# Nanobody substitutions against a trypsin/subtilisin inhibitor-like protein

The target is a trypsin/subtilisin inhibitor-like protein from Chenopodioideae.

Target sequence: MGFPPCTNPRKCQDSACCTQGKKCEWPELLGKHADVAKRIIERDDPQVTVLIQSKDSMNNFNYEFCCNRVIIFAYHGVVDIPYPQVG

Starting nanobody (VHH), numbered sequentially along the chain: QVQLVESGGGLVQAGGSLRLSCAASGFTVSLAIMAWYRQAPGKEREWVAAIFSRDGITKYADSVKGRFTISRDNAKNTVYLQMNSLKPEDTAVYYCYVYRRGNYWGQGTQVTVSA

All structures and binding effects described here are computed estimates that await experimental confirmation.

## 1. L to I at position 31

The first variant substitutes I for L31, a binder residue in CDR1 with no persistent target contact. With this substitution, the binder likely ranks alongside its parent, the starting design, which is retained. I31 also stays clear of the target, which probably explains why exchanging these hydrophobic isomers has so little effect.

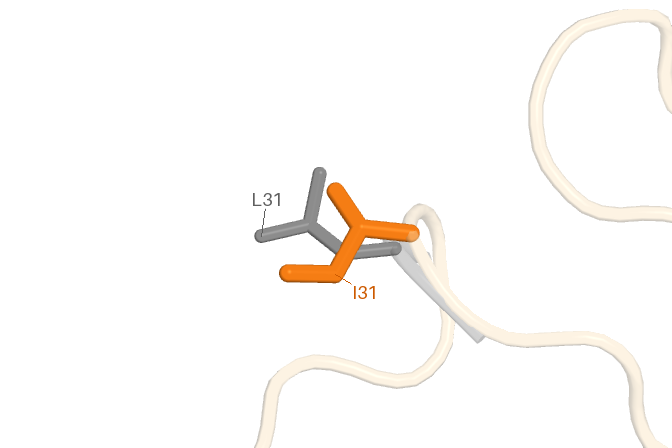
L to I at position 31, with the old side chain gray and the new one orange; target residues, blue in close-ups, are too distant to appear here. In every panel, a dashed line is a polar contact in that particular model; the text goes by what most predictions agree on, which may be fewer bonds.

## 2. Y to W at position 97

Binder Y97, in CDR3, rests against target K55 and is enlarged to W. Relative to the parent, the substitution makes the predicted interaction weaker, and it is dropped. W97 reaches target I81 and P82 as well as K55, but hydrogen bonds disappear between binder E44 and target Y75, and between binder R45 and the target D56 backbone. The bulkier ring may shift how the framework sits, outweighing the added packing.

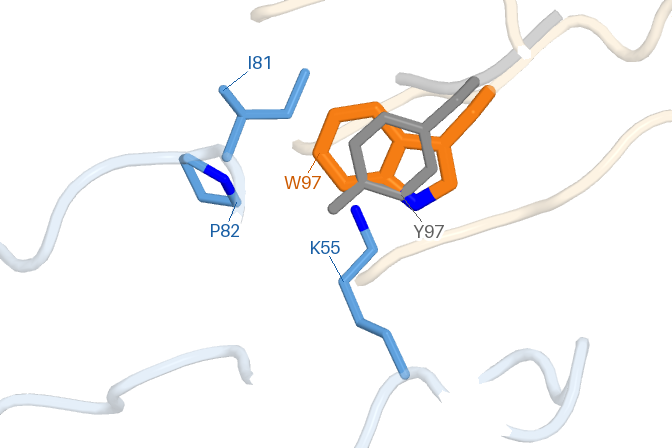
Y to W at position 97, with target K55, I81 and P82.

## 3. G to I at position 102

I replaces binder G102, a CDR3 residue that only grazes target F61, N62 and Y63. The modelled effect is a far looser hold on the target, so the parent stands. I102 packs against target N62, while binder R45 loses its hydrogen bond to the target D56 backbone. The flanking binder residues pair their backbones with this target strand, and a β-branched residue may disfavor a conformation that glycine readily adopts.

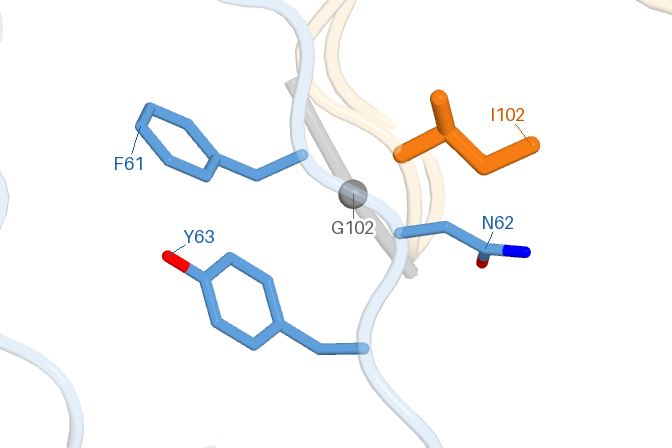
G to I at position 102, with target F61, N62 and Y63.

## 4. R to K at position 101

Binder R101, in CDR3, hydrogen-bonds to target Q13, lies against F65 and shares a backbone hydrogen bond with Y63. Substituting K is predicted to yield a binder equivalent to the parent, and R is retained. K101 preserves the bonds to target Q13 and Y63 but gives up the packing on F65, which suggests that this packing contributes little.

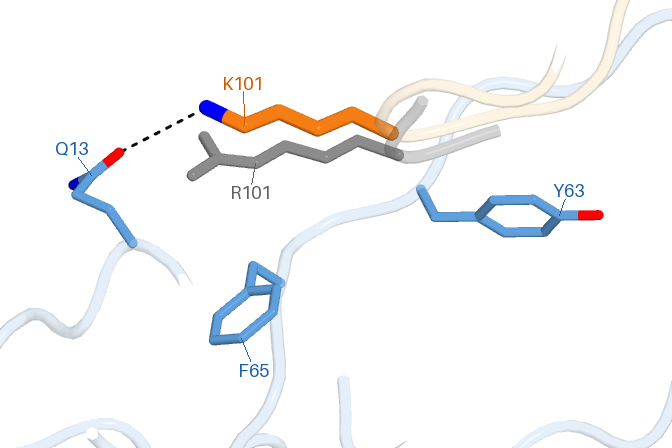
R to K at position 101, with target Q13, Y63 and F65.

## 5. G to T at position 102

This variant places T at binder G102, which skims the target strand from F61 to Y63. With T there, the binder likely ranks far below the parent, and glycine stays. T102 hydrogen-bonds to the target F61 backbone, but binder R101 loses its bond to target Q13, binder R45 its bond to target D56, and binder N103 its packing on target F73. Polar T fares poorly just as hydrophobic I does, pointing to crowding or backbone strain.

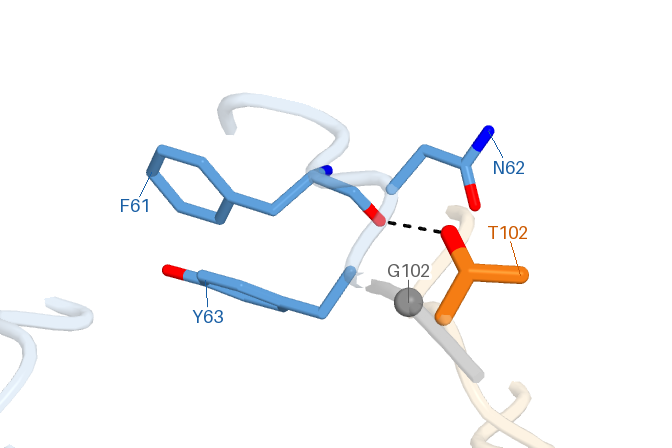
G to T at position 102, with target F61, N62 and Y63.

## 6. F to M at position 52

Binder F52, in CDR2, packs against target Y83 and is replaced by M. Relative to the parent, the computed interaction is neither stronger nor weaker, and the substitution is not adopted. M52 makes only glancing contact with target Y83. Contact between the aromatic rings therefore seems dispensable, at least when the replacement is hydrophobic.

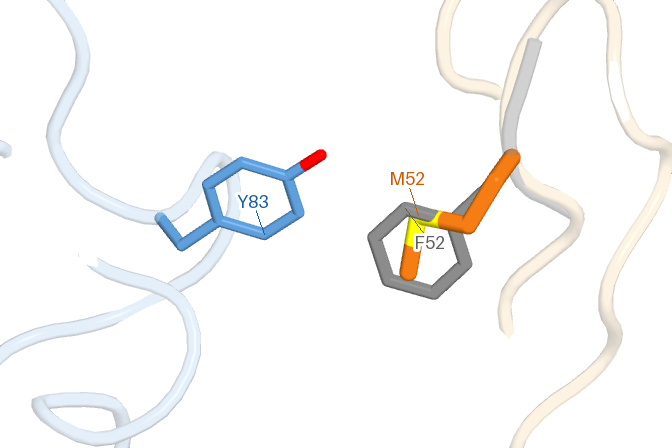
F to M at position 52, with target Y83.

## 7. N to E at position 103

E replaces binder N103, a CDR3 residue that pairs its backbone with target F61 and packs against F61 and F73. The predicted hold on the target is tighter, and this variant becomes the parent. E103 keeps those contacts and adds a salt bridge to target K55. Binder Y97 also gains a hydrogen bond to target K55 and packing on I81. A negative charge near the target lysine plausibly accounts for the improvement.

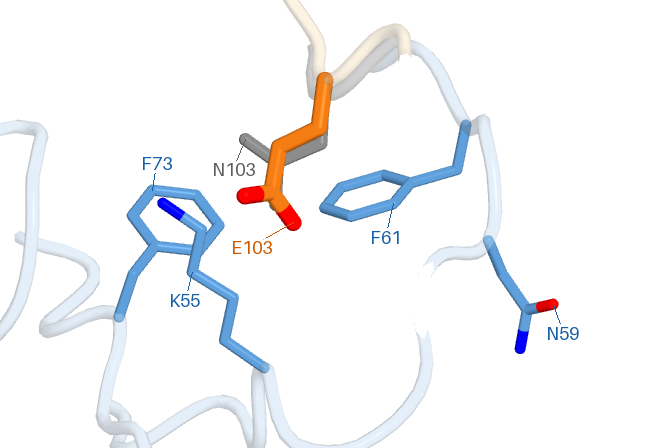
N to E at position 103, with target K55, N59, F61 and F73.

## 8. F to L at position 52

In the parent carrying E103, binder F52 lies against target Y83. Substituting L is expected to yield a tighter binder, and the variant becomes the new parent. L52 contacts both target I81 and Y83, and binder I33 gains packing on target P82. The branched aliphatic side chain appears to fit this hydrophobic loop better than the ring. The salt bridge from binder E103 to target K55 is lost, so that pairing is not a constant feature of the improved designs.

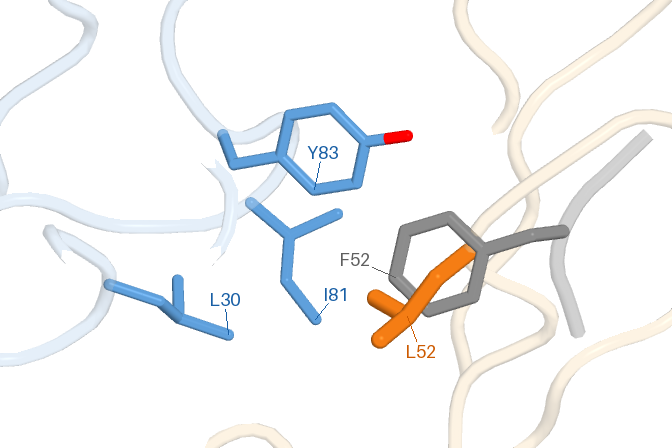
F to L at position 52, with target L30, I81 and Y83.

## 9. L to Q at position 52

Binder L52, which contacts target I81 and Y83, is exchanged for Q. With this substitution, the binder likely ranks below the parent, and L is kept. Q52 merely brushes target Y83, and neither it nor binder A35 packs against target I81. A polar amide is probably a poor partner for this largely nonpolar patch.

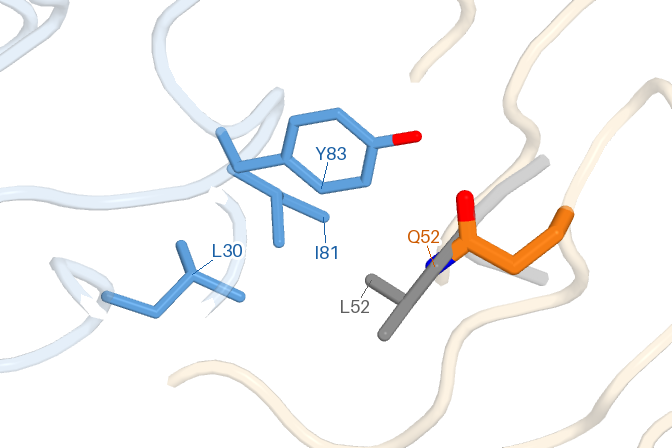
L to Q at position 52, with target L30, I81 and Y83.

## 10. Y to L at position 99

Binder Y99, in CDR3, sits against target Y63, F73 and P82 and is changed to L. Relative to the parent, the substitution makes the predicted interaction much weaker, and it is dropped. L99 touches the same residues, but binder A35 and Y97 lose contact with target I81, and binder R45 loses its bond to the target D56 backbone. A broad, flat ring may fill the space among these aromatic and proline rings in a way that leucine cannot.

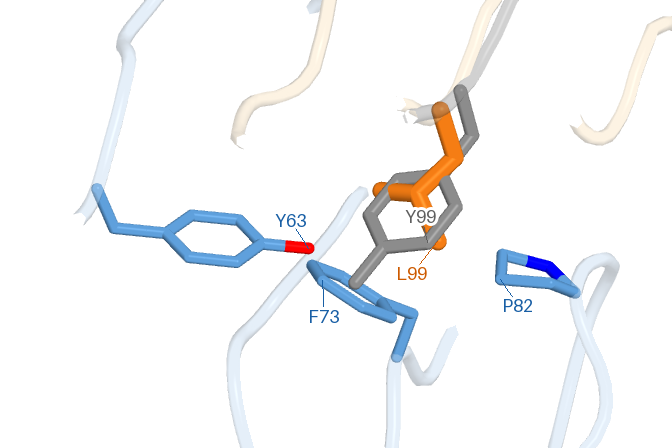
Y to L at position 99, with target Y63, F73 and P82.

## 11. Y to F at position 97

Substituting F removes the hydroxyl of binder Y97, which in the current parent contacts target K55, I81 and P82. The modelled hold on the target is neither tighter nor looser, and Y remains. F97 packs against the same residues, implying that the ring does most of the work and the hydroxyl is optional.

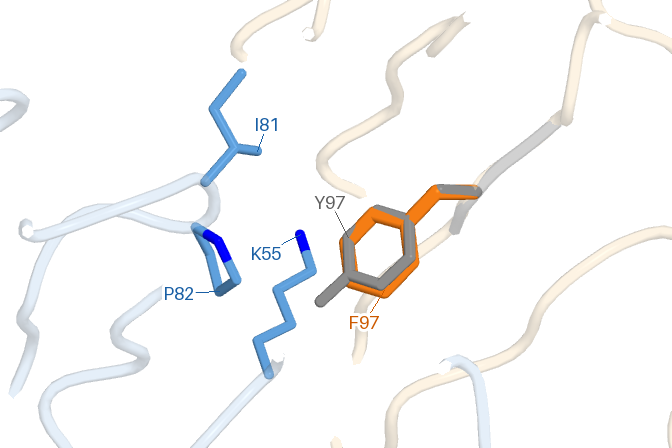
Y to F at position 97, with target K55, I81 and P82.

## 12. I to M at position 33

Binder I33, in CDR1, rests on target P82. Replacing it with M is predicted to yield a looser binder, so the parent is unchanged. M33 keeps the contact with target P82 and also reaches I81, so the contacts do not explain the decline. One possibility is the cost of ordering a longer, more flexible side chain.

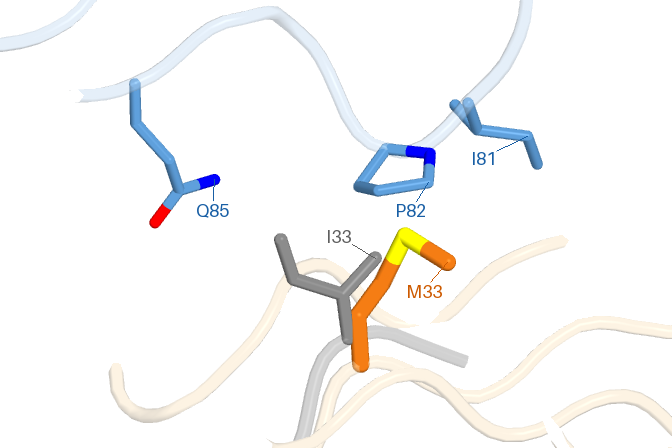
I to M at position 33, with target I81, P82 and Q85.

## 13. R to F at position 100

F replaces binder R100, a CDR3 residue in marginal contact with target Q13. With this substitution, the binder likely ranks level with the parent, which is retained. F100 forms no lasting contact with the target. Tolerance of such a different side chain suggests that this position lies outside the working interface.

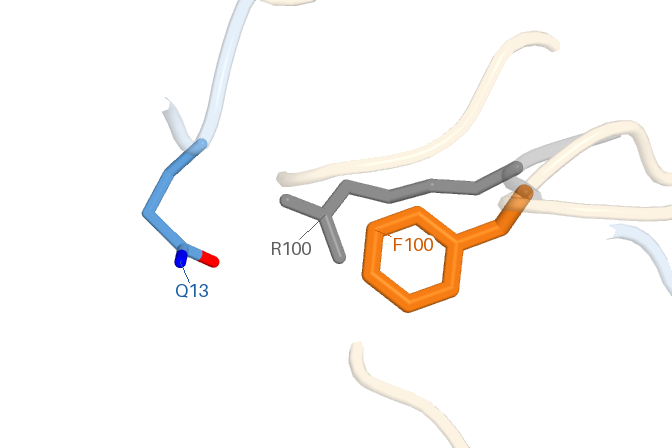
R to F at position 100, with target Q13.

## 14. R to M at position 101

Binder R101, which hydrogen-bonds to target Q13 and the Y63 backbone and leans on F65, is changed to M. Relative to the parent, the computed interaction is about equally strong, and R stays. M101 loses the bonds to target Q13 but maintains the Y63 and F65 contacts. R, K and M all share the backbone bond to target Y63, which probably matters more than the side chain.

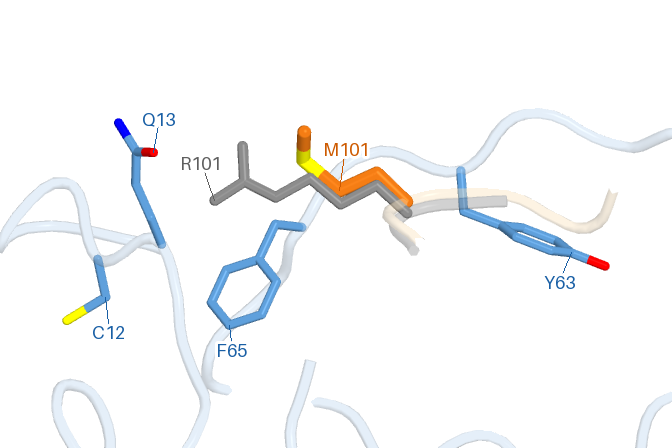
R to M at position 101, with target C12, Q13, Y63 and F65.

## 15. E to K at position 103

Substituting K reverses the charge of binder E103, which pairs with the target F61 backbone and packs against F73. The predicted hold on the target is far looser, and E is kept. The variant cannot be placed reliably on the target, so its contacts are unknown. Repulsion from target K55 is a reasonable inference, consistent with acidic E faring better than neutral N and much better than basic K.

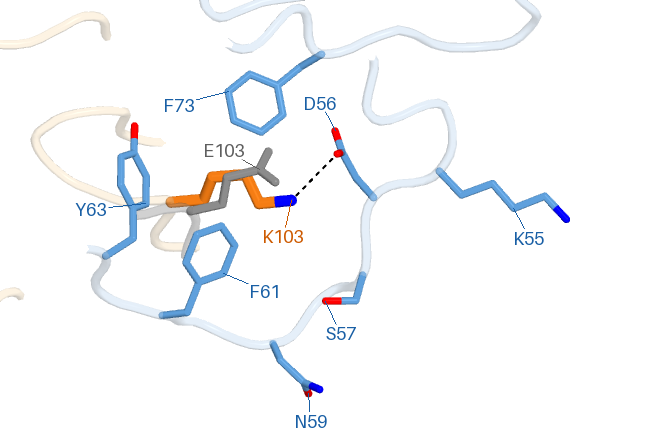
E to K at position 103, with target residues including K55, D56, F61 and F73.

## 16. G to T at position 102

T replaces binder G102 in the parent carrying L52 and E103, where the glycine lightly touches target F61, N62 and Y63. The substitution is expected to yield a much looser binder and is not adopted. T102 packs against and hydrogen-bonds to target N62, but binder Y104 and W105 lose their packing on target N60 and N59, respectively. The penalty appears in both backgrounds, supporting the idea that a branched side chain distorts this part of CDR3.

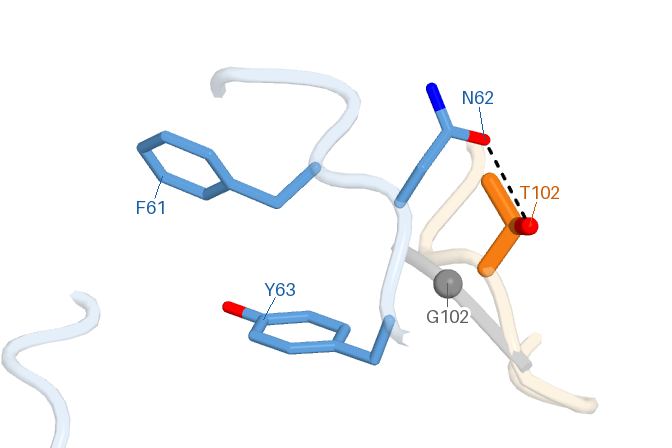
G to T at position 102, with target F61, N62 and Y63.

## 17. Y to I at position 97

Binder Y97, whose ring lies against target K55, I81 and P82, is replaced by I. With this substitution, the binder likely ranks far below the parent, and Y is retained. I97 has no stable target contact, and binder A35 and L52 lose their packing on target I81. New contacts elsewhere, including a hydrogen bond from binder Y99 to target K55, apparently fail to compensate. A single aromatic ring seems to fit best, with I too short and W too bulky.

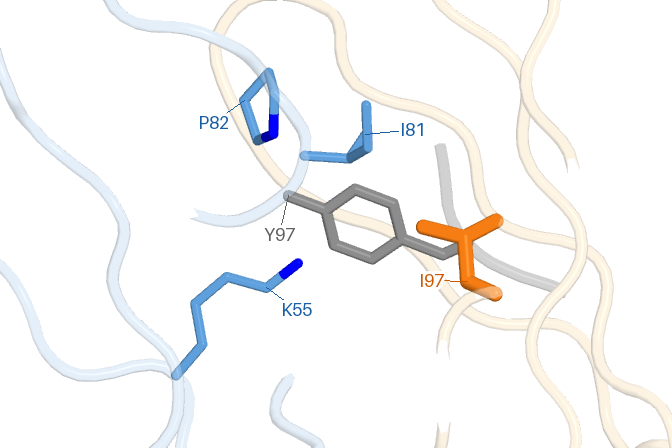
Y to I at position 97, with target K55, I81 and P82.

## 18. L to Y at position 52

Y replaces binder L52, which packs against target I81 and Y83. Relative to the parent, the substitution makes the modelled interaction weaker, and L stays. Y52 packs against target Y83 and hydrogen-bonds to its backbone, and binder E103 regains its salt bridge to target K55. However, binder positions 35, 52 and 97 all lose their packing on target I81. Of the residues tested at position 52, only L packs on that isoleucine, which may explain its advantage.

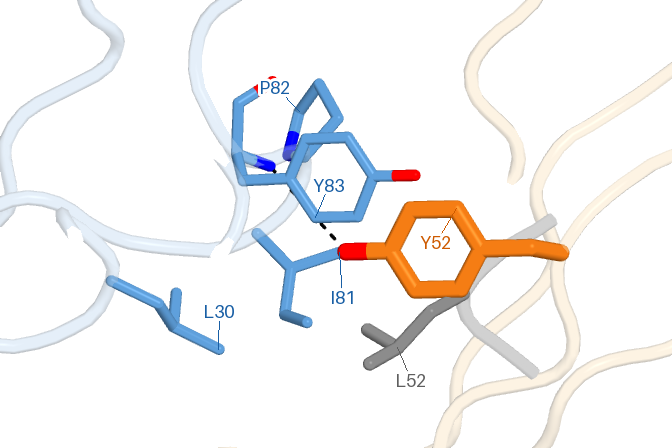
L to Y at position 52, with target L30, I81, P82 and Y83.

## Final design and target preferences

The best design carries N to E at position 103 and F to L at position 52. It is predicted to bind far better than the starting nanobody, and its interface is modelled with confidence.

Final sequence: QVQLVESGGGLVQAGGSLRLSCAASGFTVSLAIMAWYRQAPGKEREWVAAILSRDGITKYADSVKGRFTISRDNAKNTVYLQMNSLKPEDTAVYYCYVYRRGEYWGQGTQVTVSA

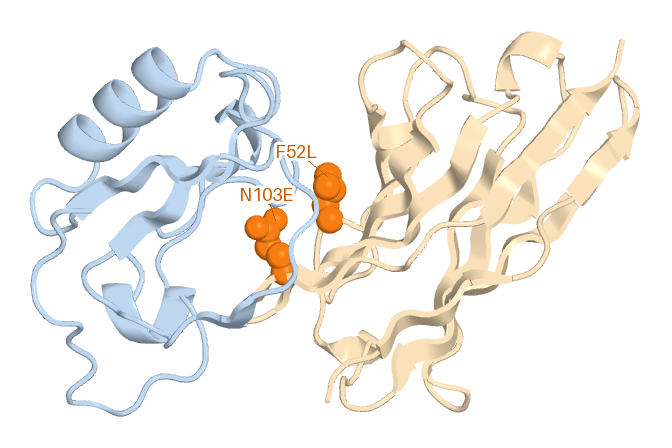
The final complex, with the target pale blue, the binder pale orange and the substituted binder side chains L52 and E103 as orange spheres.

The predictions favor a CDR3 that runs along the target strand, with the backbones of binder positions 101 and 103 bonded to target Y63 and F61. Glycine is preferred between them, and acidic E at position 103, near target K55. Binder position 101 accepts R, K or M, and positions 31 and 100 tolerate the substitutions tested.

Against the target loop from I81 to Y83, the models favor closely fitted hydrophobic side chains: I at binder position 33, L at 52, Y or F at 97, and Y at 99, which also meets target Y63 and F73. Binder framework residues Y37, E44, R45, W47, Y95 and W105 extend the interface over target residues including K55, M58, Y75, H76, D80 and I81, although no variant tests them.

The predictions weigh most heavily against β-branched residues at binder position 102, a positive charge at 103, and aliphatic replacements for the rings at 97 and 99. They also disfavor W at 97, M at 33, and Q or Y at 52, even where these substitutions bring new contacts.